The starting design was a nanobody of 126 residues, set against a putative Se/S carrier protein-like domain-containing protein from Caloramator, possibly a single domain of it.

Target sequence: MEYIIVTFESTNFAIQAESVLKSRNLNIQIIPTPREITLSCGISILTQIENLNEIDELVKLGKIRIKEVYKYVKDEVKTLERLRP

Starting nanobody: QVQLQESGGGLVQAGGSLRLSCAASERIDSFLAMGWFRQGPGKEREFAAAIIIPIDITYYADSVKGRFTISRDNDKNTVYLQMNSLKPDDTAVYYCAAQRKSSYGGIYSESLYDYWGQGTQVTVSS

The two are predicted to dock like this:
């Protein structure tokens, strides 16, 4: 099972995203932003990569605002920079 | 009911090392996070380290960063705390804890952990 980490510009954006994603019954967890990821607020969303398309749709619809999406490889965190609002 | 059992505590001289183990009664991949808290003499229980089980991301209190390493072995349903360069101030009862879900950056607050072990004493002599 592959996971993604979604980062935010602010805590308010993260809280809004949590609310919207939970209302759509997506399995998400709140985690502290990993230390390898800089220039983001201190909380992030952990979820399964299968949710990425719906997250991207919500960003395009203006329902949530995210900063970056990262895919985790077991021995390091890698960047998936192709997701933009 | 989930049971967590700590082991590996004991008496060690300053500068020494210990490895704590925490065995869970069910598969640890059912948890979001597992971690270690500690309570020194006359002090409140405080966060020491945690690991996000699905993705192996680790977090440490500033007081132990660089000296302690948290890790896990899913096959043994066990989380470890490797403690190096031990100081007398590390003397405490160390508790293993686990949570299935967190809210709002919740790996640091003990109130967010649902399952707790009984604790294992670590004593660091000078």
């Amino acid at each position: 099972m592959e996971y993604i980490i979604v980062t935010f510009e602010s805590t308010n954006f993260a809280i809004q995203a949590e609310s919207v994603l939970k209302s759509r019954n997506l399995n998400i967890q709140i985690i502290p932003t990993p230390r390898e990821i800089t220039l983001s607020c201190g909380i992030s969303i952990l979820t399964q990569i299968e949710n990425l398309n719906e997250i991207d749709e919500l960003v395009k619809l203006g329902k949530i605002r995210i900063k970056e999406v990262y895919k985790y490889v077991k021995d390091e965190v890698k960047t998936l920079e192709r997701l933009r609002p | 009911q989930v049971q967590l059992q700590e082991s590996g505590g004991g008496l060690v001289q300053a500068g020494g090392s210990l490895r704590l183990s925490c065995a869970a009664s069910e598969r640890i991949d059912s948890f979001l996070a597992m971690g270690w808290f500690r309570q020194g003499p006359g002090k409140e229980r405080e966060f020491a380290a945690a690991i996000i089980i699905p993705i192996d991301i680790t977090y440490y209190a500033d007081s132990v960063k660089g000296r302690f390493t948290i890790s896990r072995d899913n096959d043994k349903n066990t989380v470890y705390l490797q403690m190096n360069s031990l100081k007398p101030d590390d003397t405490a009862v160390y508790y293993c804890a686990a949570q299935r879900k967190s809210s709002y950056g919740g790996i640091y607050s003990e109130s967010l952990y649902d399952y707790w072990g009984q604790g294992t004493q670590v004593t660091v002599s000078s």

All structures and outcomes here were computed, not measured. Numbering is sequential along each chain, and residues belong to the binder unless marked as the target's.

In CDR2, Ile55 nestled among target Tyr3, Ile5, Leu46 and Tyr72, Ile57 lay against target Pro34 and Tyr72, and Tyr59 hydrogen-bonded to the backbone of target Pro32. Leu32 of CDR1 met target Gln29. In CDR3, Ser102 hydrogen-bonded to target Gln29 and Ile30, Tyr104 reached the target helix at Ile15 and Glu18, and Ile107 and Tyr108 rested on target Pro32.

## Trial 1: I107V

Once I107V was made, the binder was predicted to grip about as tightly as the start, which remained the running best. The shorter valine still reached target Pro32, suggesting that isoleucine's extra carbon added little.

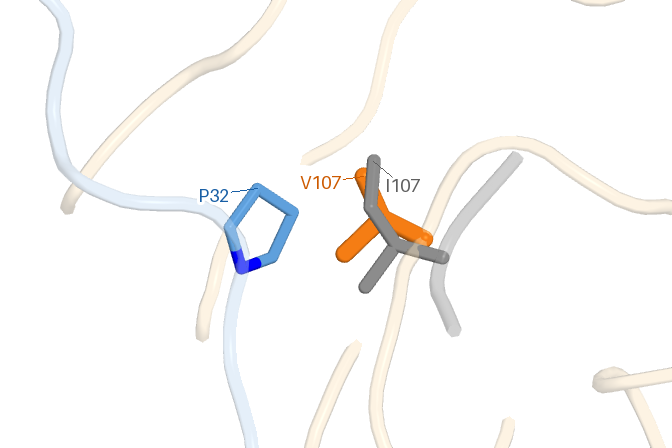
I107V beside target Pro32, with the old side chain gray, the new one orange and the target blue. In every panel, a dashed line is a polar contact in that particular model; the text counts only contacts that most of the models share.

## Trial 2: L32F, I57M, Q99L

For L32F, I57M and Q99L, the computed verdict was an improved binder. Phe32 kept target Gln29 and added Ile31, a suitably nonpolar partner for its ring. Met57 retained target Pro34 and Tyr72, while position 99 still made no lasting contact. Framework Tyr60 gained a backbone hydrogen bond to target Arg35, and Asp62 a salt bridge to it. No change could be credited alone, and all three were carried forward.

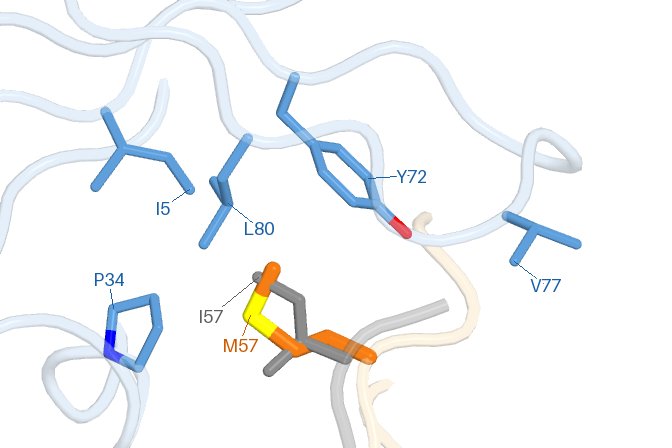
I57M among target Ile5, Pro34 and Tyr72.

## Trial 3: I52S, P54V, Y108Q

In silico, the affinity of the I52S, P54V, Y108Q variant fell far below the running best. Ile52 and Tyr108 had brushed target Pro32, and the Pro54 backbone had hydrogen-bonded to target Lys74. The variant could not be placed reliably, leaving the cause unresolved.

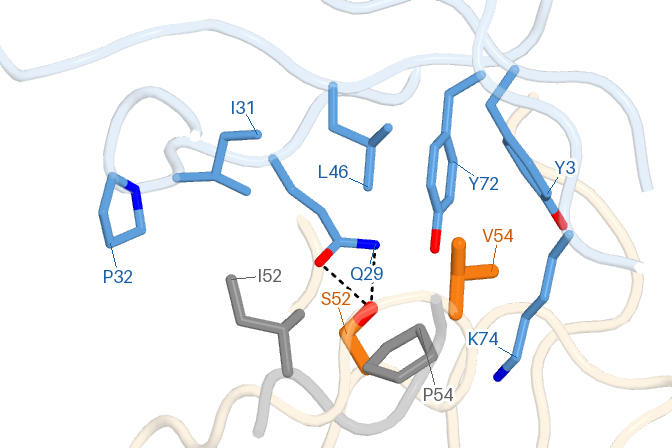
P54V and I52S near target Tyr3, Ile31, Pro32 and Lys74.

## Trial 4: P54L

Under P54L, predicted affinity moved upward, and the change was kept. Leu54 preserved the backbone bond to target Lys74, while Ser102 lost its bond to target Ile30 and Tyr104 its hold on target Glu18. These contacts did not explain the gain, though removing proline's rigid ring may have relaxed CDR2.

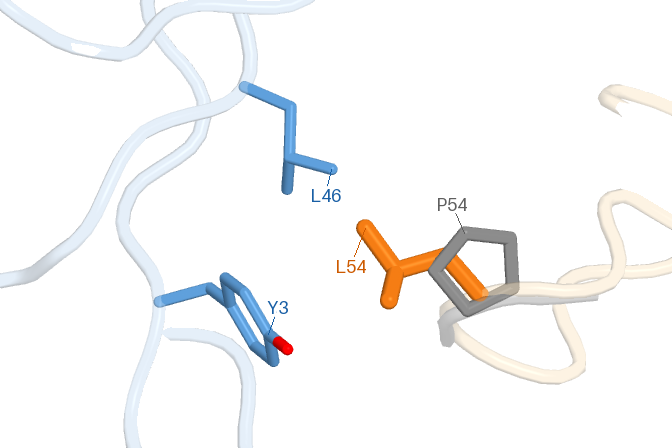
P54L beside target Tyr3 and Leu46.

## Trial 5: D29E, S103T, G105S

With D29E, S103T and G105S, the modelled grip roughly matched the running best, and none was kept. Position 29 stayed off the interface, Thr103 grazed target Ile30 as serine had, and Ser105 gave up glycine's faint contacts with target Ile30 to Pro32. Such peripheral positions plausibly had little at stake.

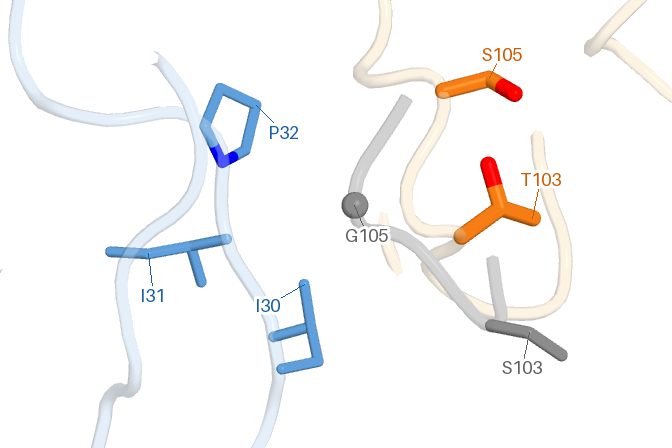
S103T and G105S near target Ile30, Ile31 and Pro32.

## Trial 6: I55P, S103T, Y108V

The prediction for I55P, S103T and Y108V was an impaired binder. Pro55 kept isoleucine's partners, but neighbouring Leu54 lost its bond to target Lys74, perhaps because proline constrained the loop. Thr103 remained marginal and Val108 lost a light touch on target Arg35, so blame could not be assigned to one change.

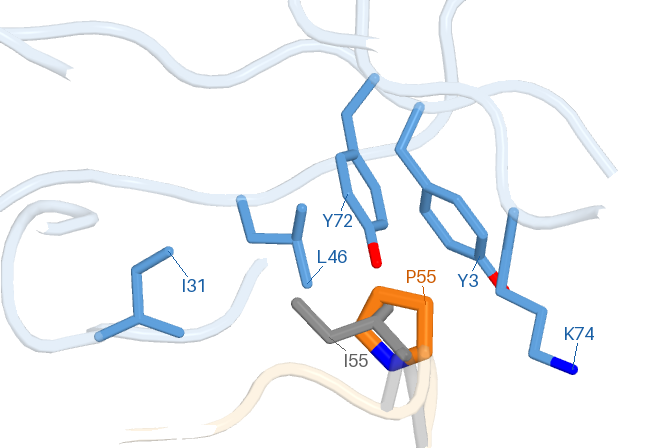
I55P among target Tyr3, Leu46, Tyr72 and Lys74.

## Trial 7: I55M, G105N, I107S

The I55M, G105N, I107S variant's computed affinity declined sharply, and no trustworthy complex emerged. Ile55 had sat among target Tyr3, Leu46 and Tyr72, and Ile107 against target Pro32. Disturbing both hydrophobic contacts may have been costly, as may enlarging Gly105.

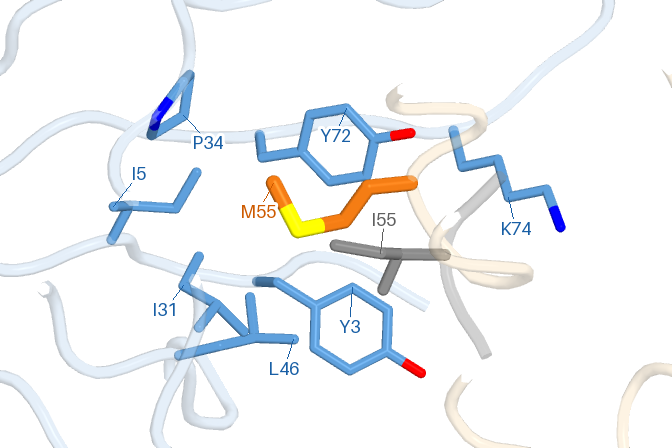
I55M with target Tyr3, Ile5, Leu46 and Tyr72.

## Trial 8: S102V

Under S102V, predicted affinity moved downward. Serine had only skimmed target Gln29, whereas valine pressed against target Ile30. Despite some new contacts elsewhere, Phe32 lost target Ile31, Leu54 lost target Lys74 and Ile55 lost target Tyr3. The branched side chain may have bought its contact by shifting the other loops.

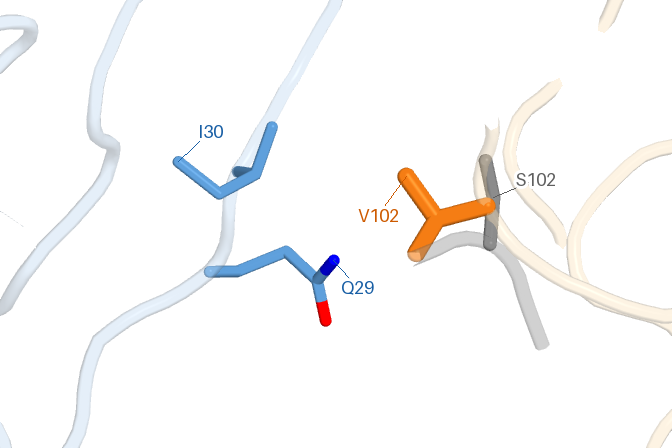
S102V beside target Gln29 and Ile30.

## Trial 9: F32Y

Once F32Y was made, the binder was expected to hold more loosely than the running best. Tyrosine kept target Gln29 but traded contact with target Ile31 for a hydrogen bond to the target's Ile30 backbone. Lys65 also approached the like-charged target Arg35. A hydroxyl must shed water to enter an interface, and the new bond may not have repaid these costs.

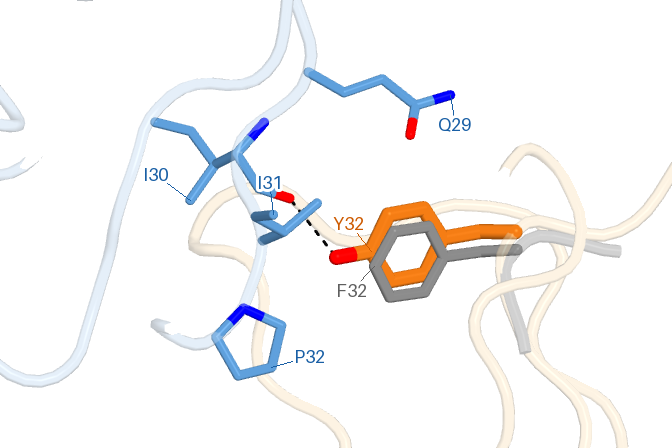
F32Y alongside target Gln29 to Pro32.

## Trial 10: I55P, S103L, Y104Q

For I55P, S103L and Y104Q, the computed verdict was a severely impaired binder. Pro55 again kept its partners while Leu54 lost target Lys74. Phe32 also lost target Ile31, and Met57 target Pro34. Leu103 found no stable partner, and Gln104 only grazed target Ile30 and Ile43, as tyrosine had. The disturbance seemed to spread beyond the changed positions.

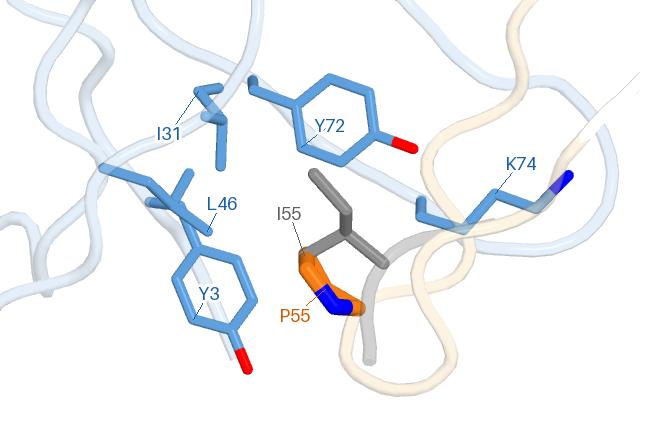
I55P with target Tyr3, Ile31, Leu46 and Tyr72.

## Trial 11: M57S

In silico, the M57S variant's affinity dropped steeply. Methionine had lain against target Pro34 and Tyr72, while serine scarcely reached target Pro34 and Lys78. Leu54 and Ile55 lost contacts too. This isolated change suggested that covering those two target rings takes a sizeable nonpolar side chain.

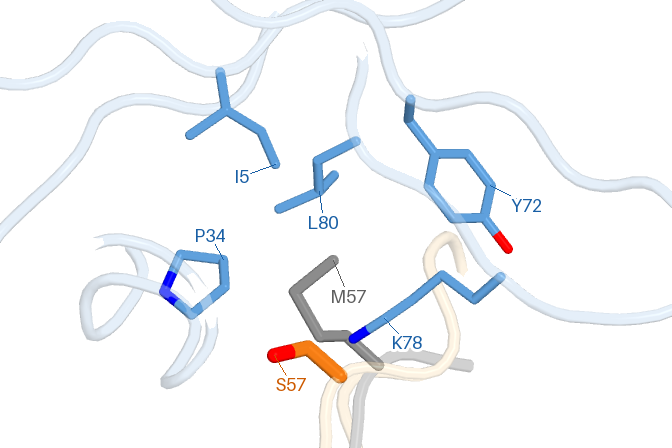
M57S near target Pro34, Tyr72 and Lys78.

## Trial 12: T58P, G105S, L112D

Under T58P, G105S and L112D, predicted affinity rose, and all three entered the running best. None of the new residues steadily touched the target. However, Ser102 regained its hydrogen bond to target Ile30, and Tyr104 again lay against and hydrogen-bonded to target Glu18. The benefit was probably indirect, perhaps through loop shape, and belonged to the set as a whole.

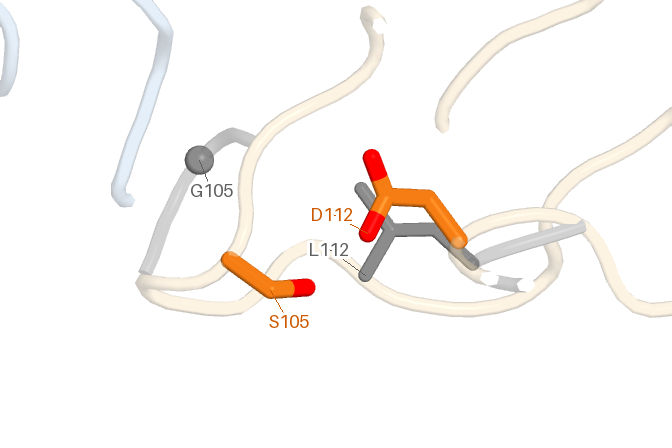
G105S and L112D, with the old binder laid onto the new pose.

## Trial 13: S103Y

With S103Y, the modelled grip was looser than that of the running best. Tyrosine, like serine, only brushed target Ile30, while Ser102 lost its bond to that residue and Tyr104 lost target Ile43. The added bulk apparently unsettled its neighbours.

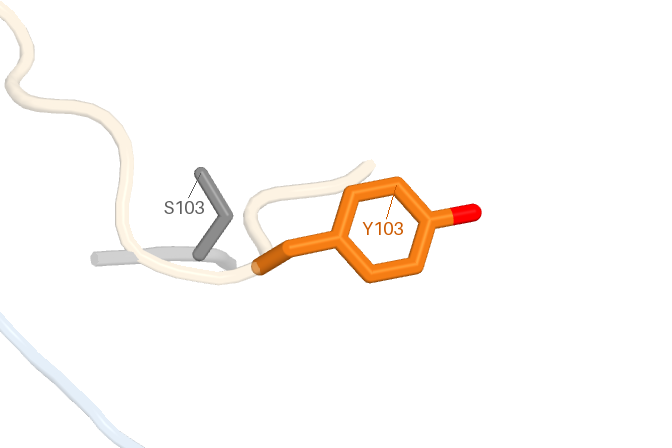
Close-up of S103Y on the binder.

## Trial 14: F32Y, S102G, Y104M

The prediction for F32Y, S102G and Y104M was a roughly equivalent binder, which was not kept. Tyr32 exchanged phenylalanine's packing for a hydrogen bond to the target's Ile30 backbone, which Gly102 no longer engaged. Met104 lacked tyrosine's bond to target Glu18 but covered much the same patch, with target Ala14 replacing Thr11. Since F32Y alone had hurt earlier, the accompanying changes may have compensated.

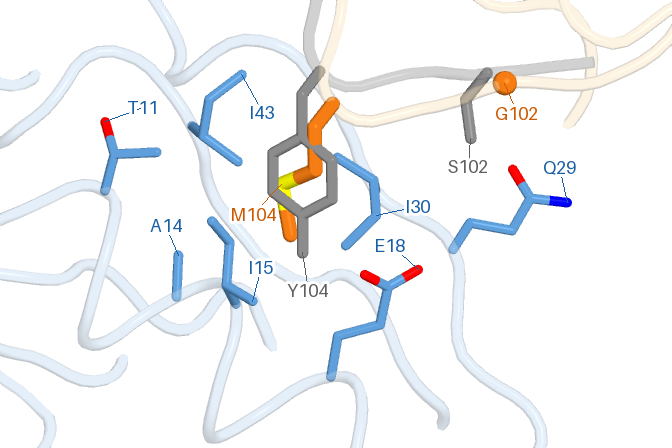
Y104M and S102G near target Ala14, Ile15, Glu18, Ile30 and Ile43.

## Trial 15: F32L, L54P, L99Q

The F32L, L54P, L99Q variant's computed affinity fell far below the running best. With these starting residues restored, position 32 lost target Ile31, position 54 lost its bond to target Lys74, and position 99 stayed out of contact. The Asp62 salt bridge and the bond from Tyr104 to target Glu18 also vanished. The result agreed with the gains in trials 2 and 4.

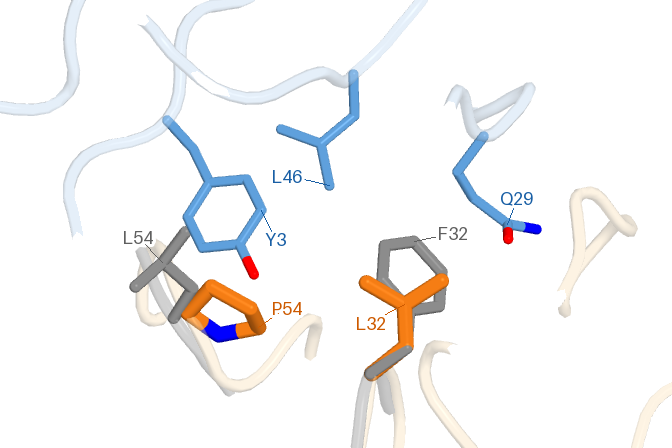
F32L and L54P near target Tyr3, Gln29 and Leu46, with the old binder laid onto the new pose.

## Trial 16: I52R, I107T, Y108L

Under I52R, I107T and Y108L, predicted affinity plunged, leaving no dependable binding geometry. Ile52 had grazed target Pro32, Ile107 had rested on it, and Tyr108 had skimmed target Arg35. Charge and polarity beside that nonpolar proline were a plausible but unproven cause.

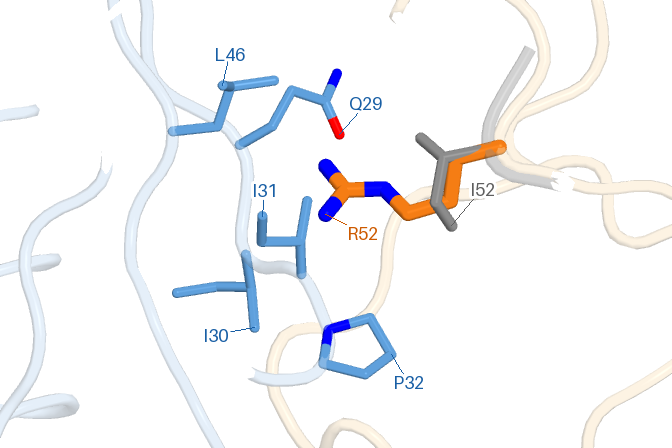
I52R near target Gln29 to Pro32 and Leu46, with the variant laid onto the earlier design's pose.

## Trial 17: F32Y, S102N, Y108Q

Once F32Y, S102N and Y108Q were made, the expected grip was far looser. Tyr32 and Asn102 both hydrogen-bonded to the target's Ile30 backbone, but their positions lost packing with target Ile31 and Ile30, respectively. Gln108 no longer reached target Arg35. Here polar bonds seemed a poor substitute for close fit.

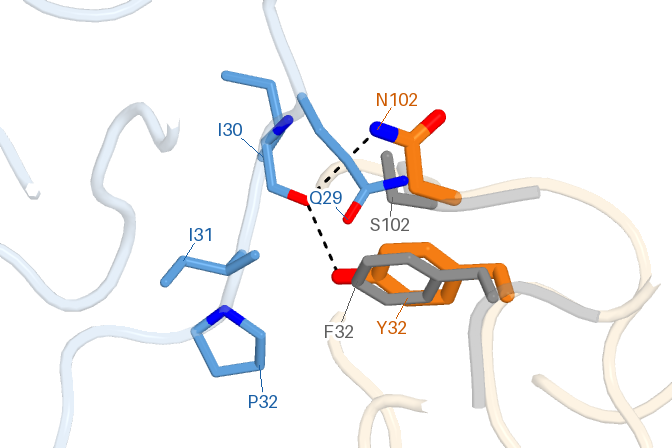
F32Y and S102N beside target Gln29 to Pro32.

## Trial 18: F32T, I52L, Y59L

For F32T, I52L and Y59L, the computed verdict was a greatly impaired binder, with no credible placement. The changes removed the aromatic rings that had met target Gln29, Ile31 and Pro32, along with the hydrogen-bonding hydroxyl of Tyr59. Those losses probably mattered, but could not be separated from I52L.

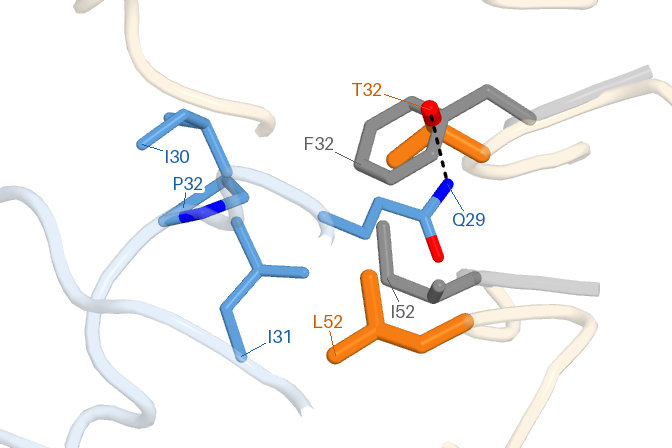
F32T and I52L alongside target Gln29 to Pro32.

## Trial 19: I55F, M57N, Y108Q

In silico, the I55F, M57N, Y108Q variant's affinity declined drastically, and its position on the target was uncertain. Polar Asn57 echoed M57S, and phenylalanine may have crowded the space Ile55 had filled among target Tyr3, Leu46 and Tyr72. The effect of removing the lightly engaged Tyr108 was unknown.

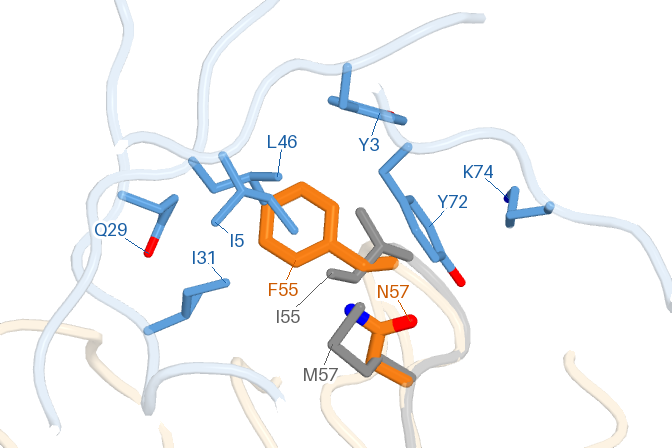
I55F and M57N near target Tyr3, Leu46 and Tyr72, with the variant laid onto the earlier design's pose.

## What the predictions favor

The best design came from trial 12 and was predicted to bind far better than the start, with a confidently modelled interface. It carried L32F, P54L, I57M, T58P, Q99L, G105S and L112D.

Final sequence: QVQLQESGGGLVQAGGSLRLSCAASERIDSFFAMGWFRQGPGKEREFAAAIIILIDMPYYADSVKGRFTISRDNDKNTVYLQMNSLKPDDTAVYYCAALRKSSYSGIYSESDYDYWGQGTQVTVSS

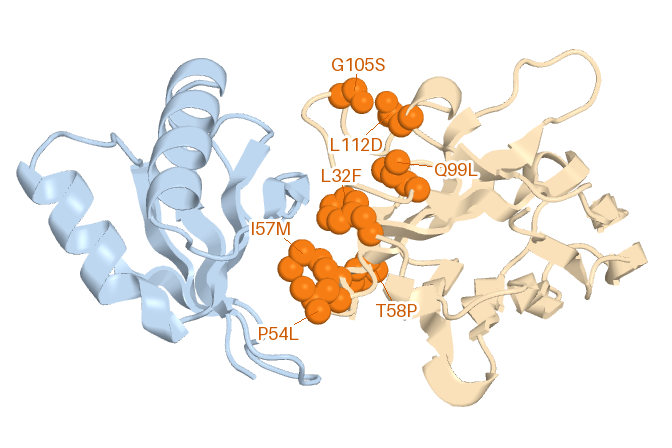
The final complex, with the target pale blue, the binder pale orange and side chains differing from the start as orange spheres.

The predictions favor nonpolar cover for the target's strands and adjoining loop: Phe32 on target Gln29 and Ile31, Leu54 on target Tyr3, Ile55 among target Tyr3, Leu46 and Tyr72, and a substantial hydrophobic residue such as Met57 on target Pro34 and Tyr72. Isoleucine or valine at 107 suits target Pro32, and tyrosine at 104, or possibly methionine, suits the target helix. Polar links complete the interface, from Tyr59 and a small Ser102 to the target backbone, and from Tyr60 and Asp62 to target Arg35.

Single changes argue against proline at 54, serine at 57, valine at 102 and tyrosine at 32 or 103. Replacing Ile52, Ile55, Tyr59 or Tyr108 is also disfavored, though only on evidence from combined changes. Above all, the predictions caution against gaining one contact at the expense of packing the loops already have.